# Designing a nanobody against a Mammaliicoccus thioredoxin family protein

Target sequence: MTKNLLFGSPTCQPCKALKEKLVDLGYEFEYVDCAETPDMAAKYGVMSTPTLIKVDENGATIKRVTGQGAAFAMAQEDK

Starting nanobody: QVQLVESGGGSVQAGGSLRLSCAASGSISSINAFGWFRQAPGKEREGVAALITGSGTAYYANSVKGRFTVSLDNAKNTVYLQMNSLKPEDTALYYCAAIRTTVGADGSLKFYYYWGQGTQVTVSA

Predicted structure:
Amino acid sequence: MTKNLLFGSPTCQPCKALKEKLVDLGYEFEYVDCAETPDMAAKYGVMSTPTLIKVDENGATIKRVTGQGAAFAMAQEDK
Amino acid sequence: QVQLVESGGGSVQAGGSLRLSCAASGSISSINAFGWFRQAPGKEREGVAALITGSGTAYYANSVKGRFTVSLDNAKNTVYLQMNSLKPEDTALYYCAAIRTTVGADGSLKFYYYWGQGTQVTVSA
């Protein structure tokens, strides 16, 4: 089973906008707060928020994109 | 630039203890967090513990909670990982990381990572 991780933070306006768009799209994801869990951001080498990463059952990266526009586009294709 | 040098690794029997050290130098005043990570053969690197420099708040992976303690000695610019009640599954190469976080005008976060060379921990059954 694959899953989607959305890396963001409470201060990040494009993260907030993306999160709302993903919910409206019906796209399932787990939200990761990078301010609260910097070790998770480091584990996946997240360079900035928002970053959307699809992982396999072992947590290995299948696909990743950074930025609101690219992430929404990835979610639309994946839907 | 930030330089990190780990030490303190070694071999111990299950139930034993080790303390890892990570000496930090360079432009460390702007570092927002230090972290300890580990990678076992054939596995992905995983976060073990993190320490937020401003608040002093520590975070731990569930697998190490209650056994490992991260701390910072500001006078020596050295981060420690105290590892107690060690288990064979704790065997891994342990890395120290320094994390600089900046906030853009739109509130987005940007992360800059500095890594040490790693120190080996081996726990025998």

The site on this thioredoxin family protein spans Ser9 to Pro14, Cys34 and Ala35, a helix carrying Pro38 to Ala42, and the loop from Gly45 to Thr49. Both chains are numbered sequentially, without an antibody numbering scheme. The structures and binding effects, however plausible, are computed rather than measured.

Every change is to the binder, and each variant is compared with the template, the best design so far.

## Asp106 to Thr, Gly107 to Gln, Phe111 to Lys and Tyr113 to Phe

In CDR3, Asp106 and Gly107 make backbone hydrogen bonds to target residues 11 to 13. Phe111 lies against target Cys34 and Val46 to Thr49, while Tyr113 hydrogen-bonds to the target backbone at Ala41, Ala42 and Val46. Would these changes tighten or loosen the grip?

Prediction: Loosen it. The variant has no reliable placement on the target. Burying a charge or losing the hydroxyl could hurt, but no change is isolated.

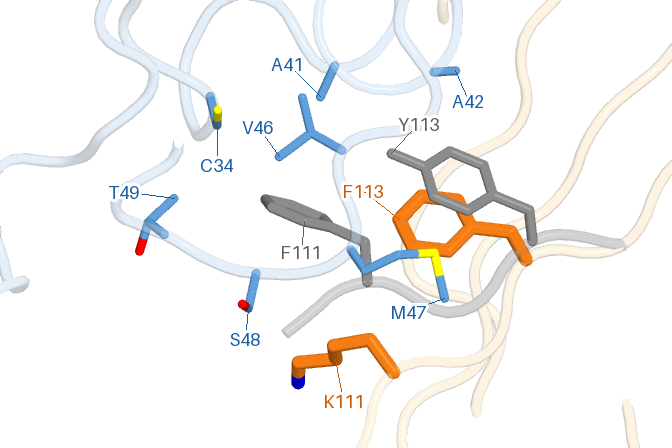
Phe111 to Lys and Tyr113 to Phe, overlaid on the template's pose near target Cys34, Ala41, Ala42 and Val46 to Thr49, with old side chains gray, new ones orange and target residues blue. Dashes in these pictures mark polar contacts in a single prediction; the text goes by what most predictions agree on, which may be fewer bonds.

## Ala33 to Leu

Ala33, in CDR1, touches target Pro38. With leucine here, does the binder hold on any differently?

Prediction: Not really. Leu33 also touches Pro38, and nearby contacts shift without apparent net benefit.

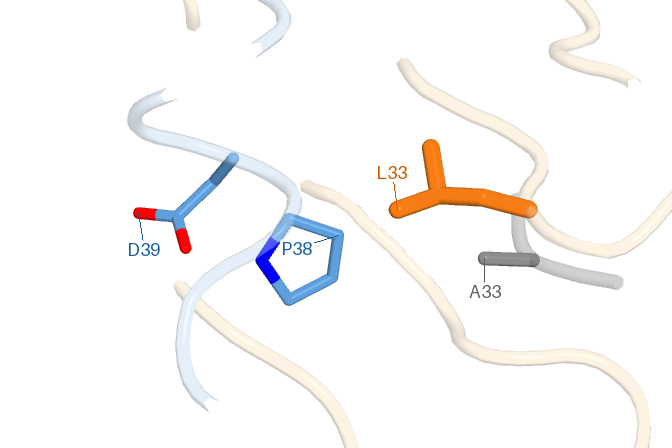
Ala33 to Leu beside target Pro38 and Asp39.

## Ala33 to Leu, Thr102 to Val, Val103 to Thr and Lys110 to Met

Ala33 meets target Pro38. In CDR3, Thr102 has no lasting contact, Val103 grazes target Thr11, and Lys110 grazes Met47 and Ser48. Would ordering this variant give me a better binder?

Prediction: No, an equivalent one. The replacements touch what their predecessors did, suggesting that the CDR3 changes are peripheral.

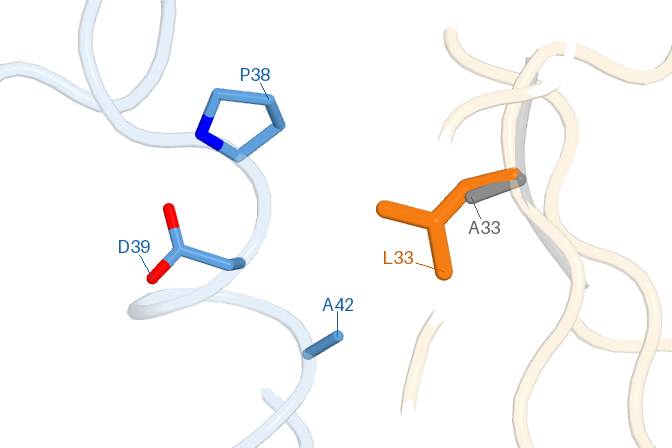
Ala33 to Leu near target Pro38, Asp39 and Ala42, with the old binder overlaid on the new pose.

## Lys110 to Arg

Lys110 only brushes target Met47 and Ser48. Is arginine a gain-of-affinity substitution?

Prediction: No, affinity is about unchanged. Arg110 keeps the charge and the same marginal contact. The starting design remains the template.

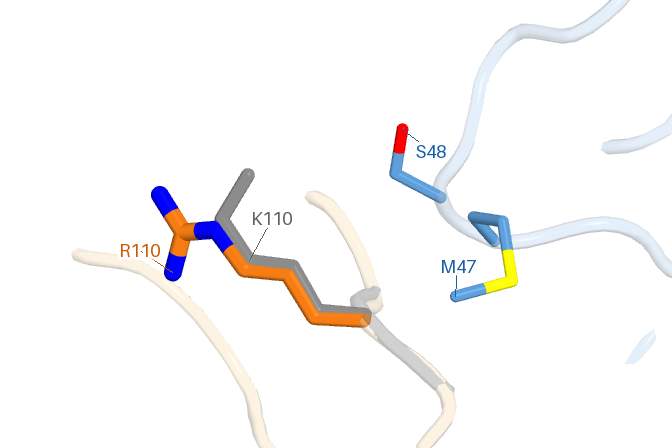
Lys110 to Arg beside target Met47 and Ser48.

## Tyr59 to His

Tyr59, in CDR2, rests against target Glu36 and hydrogen-bonds to it. Should I prioritize histidine here?

Prediction: Yes, binding rises. Yet His59 only skims Glu36, and binder Tyr113 loses its bond to Ala42, so the contacts do not explain the gain. His59 joins the template.

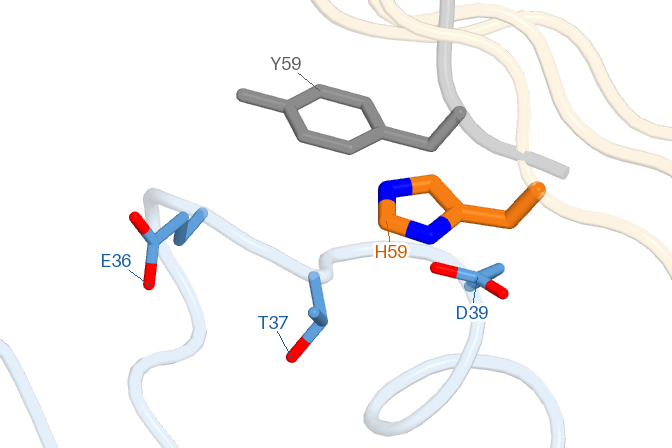
Tyr59 to His near target Glu36, Thr37 and Asp39.

## Leu109 to Tyr

Leu109, in CDR3, touches target Ser9 and bonds through its backbone to Thr49. Would tyrosine tighten or loosen the grip?

Prediction: Tighten it. Tyr109 keeps those interactions and also presses against Ala35 and Thr49. The broad ring probably covers this patch more fully, outweighing a lost bond between binder Gly107 and target Cys12. Tyr109 is carried forward.

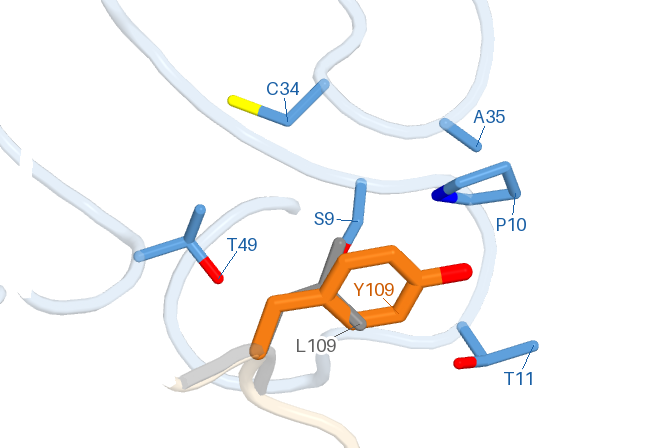
Leu109 to Tyr among target Ser9, Pro10, Thr11, Cys34, Ala35 and Thr49.

## Asp106 to Met

Asp106 shares a backbone hydrogen bond with target Gln13 and leans on Pro14. With methionine, does the binder hold on any differently?

Prediction: Yes, it loses much of its hold. No dependable binding arrangement emerges. Methionine could make the same backbone bond, so the cause is unclear.

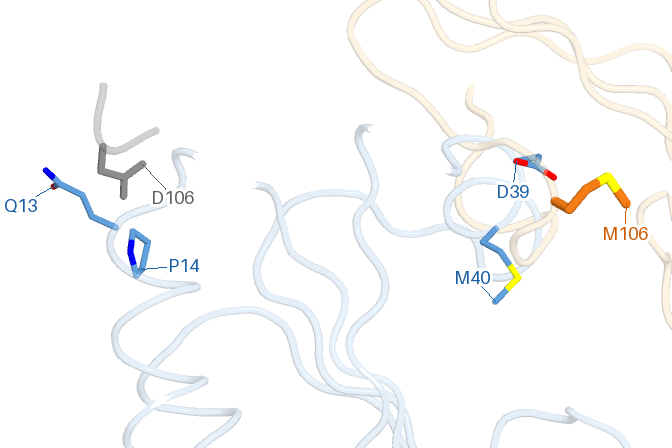
Asp106 to Met, overlaid on the template's pose, with target Gln13, Pro14, Asp39 and Met40.

## Phe111 to Trp

Phe111 nestles among target Cys34, Ala41 and Val46 to Thr49, pairing its backbone with Met47. Would ordering tryptophan give me a better binder?

Prediction: No, a far worse one. The binder's position becomes uncertain. The largely nonpolar pocket probably fits a phenyl ring but lacks room for an indole.

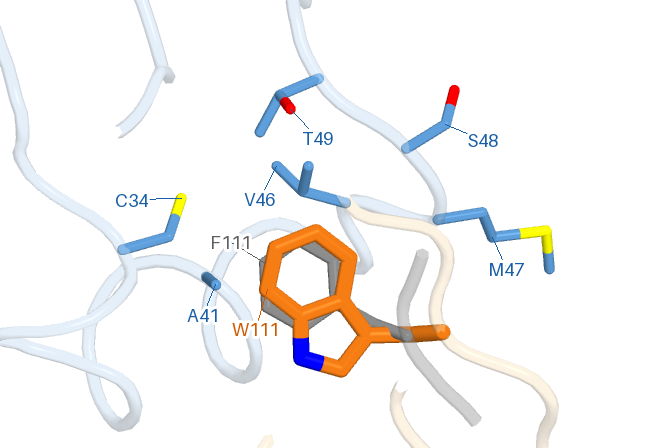
Phe111 to Trp among target Cys34, Ala41 and Val46 to Thr49.

## Tyr113 to Arg

Tyr113 lies against target Ala41, Ala42 and Gly45 to Met47, hydrogen-bonding to the backbone of Ala41 and Val46. Is arginine a gain-of-affinity substitution?

Prediction: No, it sharply reduces affinity. The variant cannot be placed with confidence. Arginine can donate hydrogen bonds, but its charge probably suits this nonpolar surface poorly.

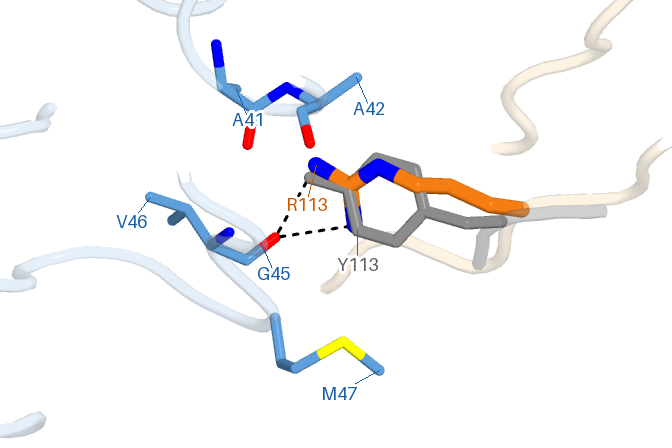
Tyr113 to Arg beside target Ala41, Ala42 and Gly45 to Met47.

## Tyr113 to Asp

The same tyrosine spans the target's helix and loop, bonding to both. Should I prioritize aspartate here?

Prediction: No, binding falls steeply. The docking is again unreliable. With both charges failing, the site seems to need a neutral ring with a hydrogen-bonding tip.

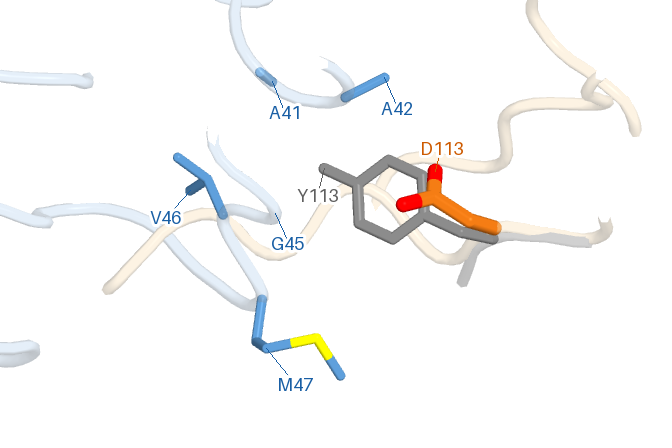
Tyr113 to Asp, overlaid on the template's pose beside target Ala41, Ala42 and Gly45 to Met47.

## Asp106 to Tyr

Asp106 meets target Gln13 and Pro14. Would tyrosine tighten or loosen the grip?

Prediction: Neither, likely. Tyr106 keeps the backbone bond and leans on Gln13 instead of Pro14, while binder Ser108 gains a bond to Thr49. Neither lost charge nor added bulk alone therefore seems to explain the methionine result. Asp106 stays.

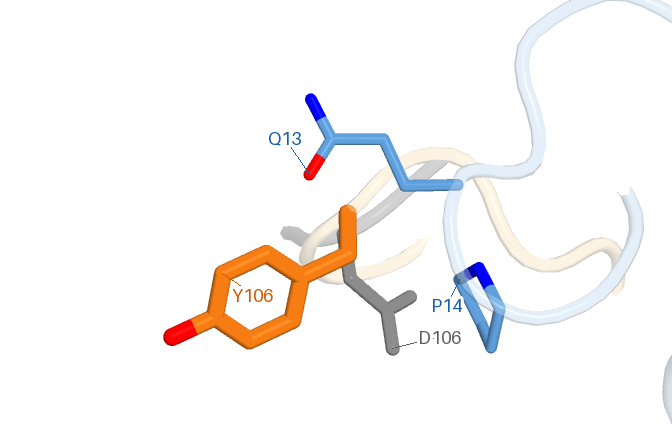
Asp106 to Tyr beside target Gln13 and Pro14.

## Ile99 to Trp

Ile99, in CDR3, rests on target Pro38 and Ala42. With tryptophan, does the binder hold on any differently?

Prediction: Yes, it holds less well. Trp99 touches the same residues, but binder Ala50 loses contact with Asp39. The bulky ring may nudge the binder away from the helix.

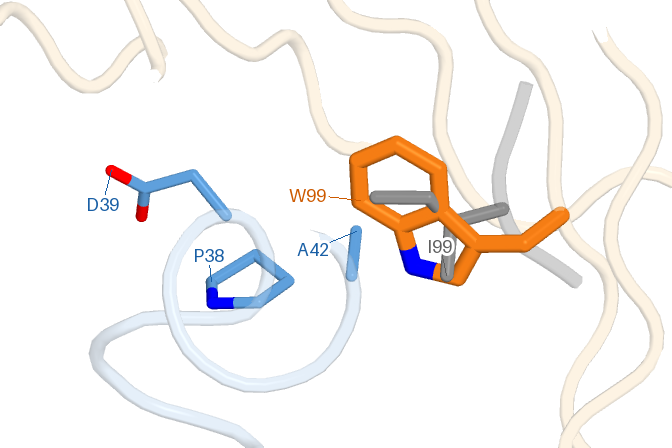
Ile99 to Trp against target Pro38, Asp39 and Ala42.

## Thr101 to Ile

Thr101, in CDR3, makes no consistent target contact. Would ordering isoleucine give me a better binder?

Prediction: Yes, a better one. Ile101 lightly touches target Cys34 and Pro38, and binder framework residue Phe37 gains contact with Asp39. The added hydrocarbon may fill out the interface's nonpolar edge. Ile101 joins the template.

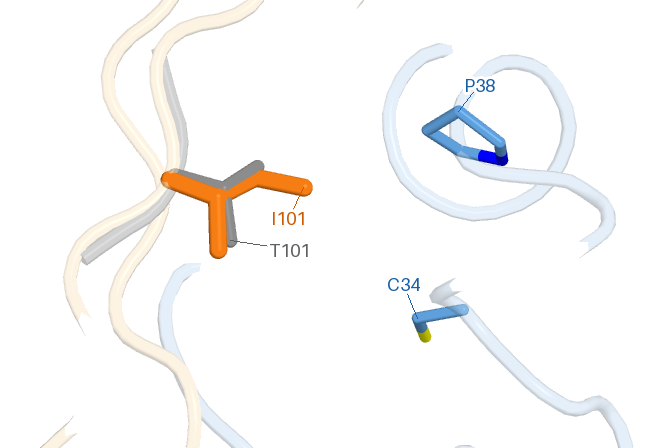
Thr101 to Ile near target Cys34 and Pro38.

## Ser30 to Ile, Ala33 to Leu, Ile99 to Met and Lys110 to Arg

Ser30, in CDR1, has no stable target contact. Ala33 touches target Pro38, Ile99 touches Pro38 and Ala42, and Lys110 skims Met47 and Ser48. Is this a gain-of-affinity combination?

Prediction: Yes, affinity improves. Leu33 now spans Pro38, Asp39 and Ala42, while Ile30, Met99 and Arg110 match their predecessors' contacts. Binder His59 takes up contact with Asp39 as Phe37 and Ala50 lose it.

A closer fit around the helix may be responsible, but no single change earns the credit, and Leu33 and Arg110 were each neutral earlier. All four are carried forward.

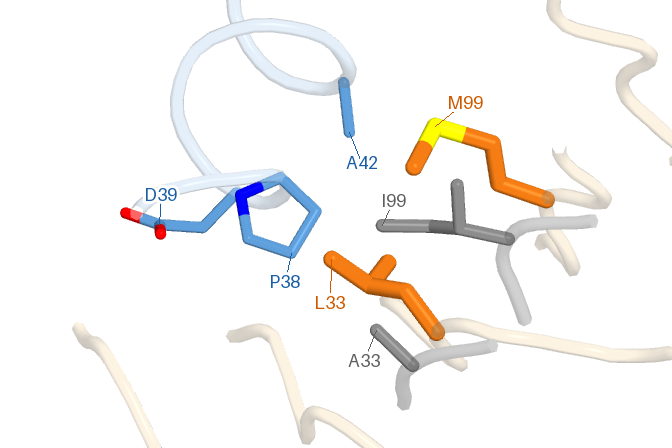
Ile99 to Met and Ala33 to Leu against target Pro38, Asp39 and Ala42.

## Tyr109 to Gln

Tyr109 now covers target Ser9, Pro10, Cys34, Ala35 and Thr49, with backbone bonds involving Ser9 and Thr49. Should I prioritize glutamine here?

Prediction: No, binding drops sharply. Gln109 keeps the Thr49 bonds but loses the packing and the Ser9 bond, and binder Gly107 also loses its bond to Ser9. Tyrosine's advantage over both leucine and glutamine suggests that broad surface coverage matters.

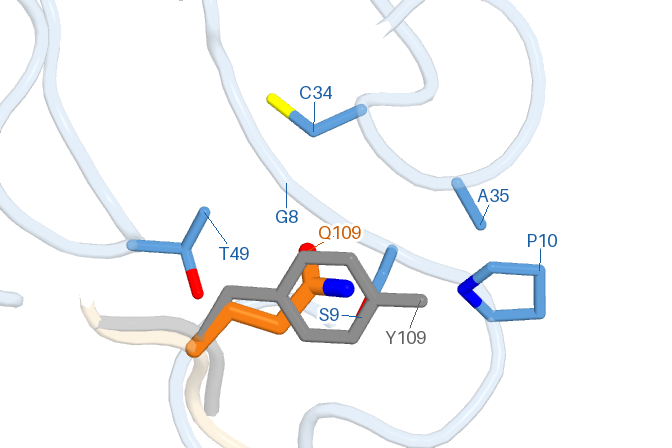
Tyr109 to Gln among target Gly8, Ser9, Pro10, Cys34, Ala35 and Thr49.

## His59 to Tyr

His59 sits against target Asp39. Would restoring tyrosine tighten or loosen the grip?

Prediction: Loosen it. Tyr59 also touches Asp39, so the contacts leave the difference unexplained. Histidine is nonetheless favored in both backgrounds, and it stays.

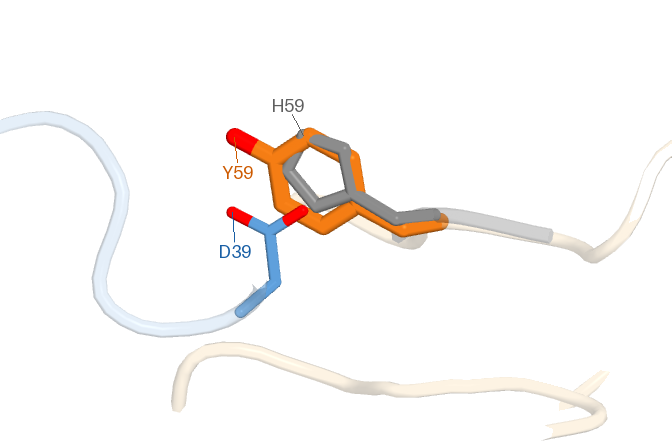
His59 to Tyr beside target Asp39.

## The resulting design

The best design carries Ile30, Leu33, His59, Met99, Ile101, Tyr109 and Arg110. It is predicted to bind far better than the starting nanobody, with a confidently modelled interface.

Final sequence: QVQLVESGGGSVQAGGSLRLSCAASGSISIINLFGWFRQAPGKEREGVAALITGSGTAHYANSVKGRFTVSLDNAKNTVYLQMNSLKPEDTALYYCAAMRITVGADGSYRFYYYWGQGTQVTVSA

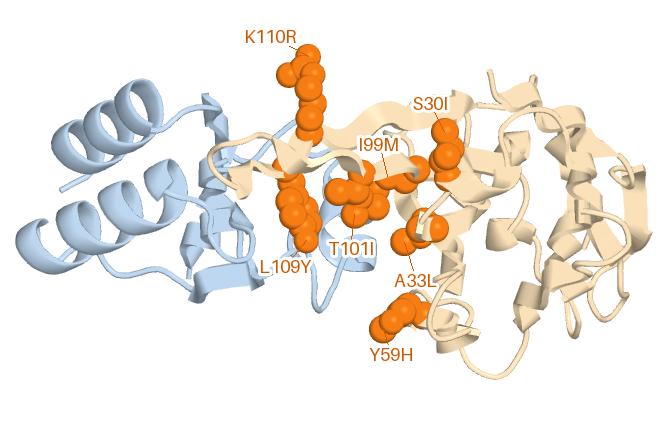
The final complex, with the target pale blue, the binder pale orange and side chains that differ from the start as orange spheres.

## What this target wants

The predictions favor an interface carried by aromatic residues in CDR3. Tyr109 covers the patch around target Ser9, Ala35 and Thr49, Phe111 fills the pocket between Cys34 and Val46 to Thr49, and Tyr113 hydrogen-bonds to the backbone of Ala41 and Val46. Backbone bonds from binder positions 106, 107, 109 and 111 help secure the loop.

Around target Pro38 to Ala42, the models favor medium-sized nonpolar side chains at binder positions 33, 99 and 101, and histidine over tyrosine at 59. Positions 102, 103 and 110 appear tolerant, and 106 accepts aspartate or tyrosine.

The predictions argue against tryptophan at 99 or 111, either charge at 113, glutamine at 109 and methionine at 106.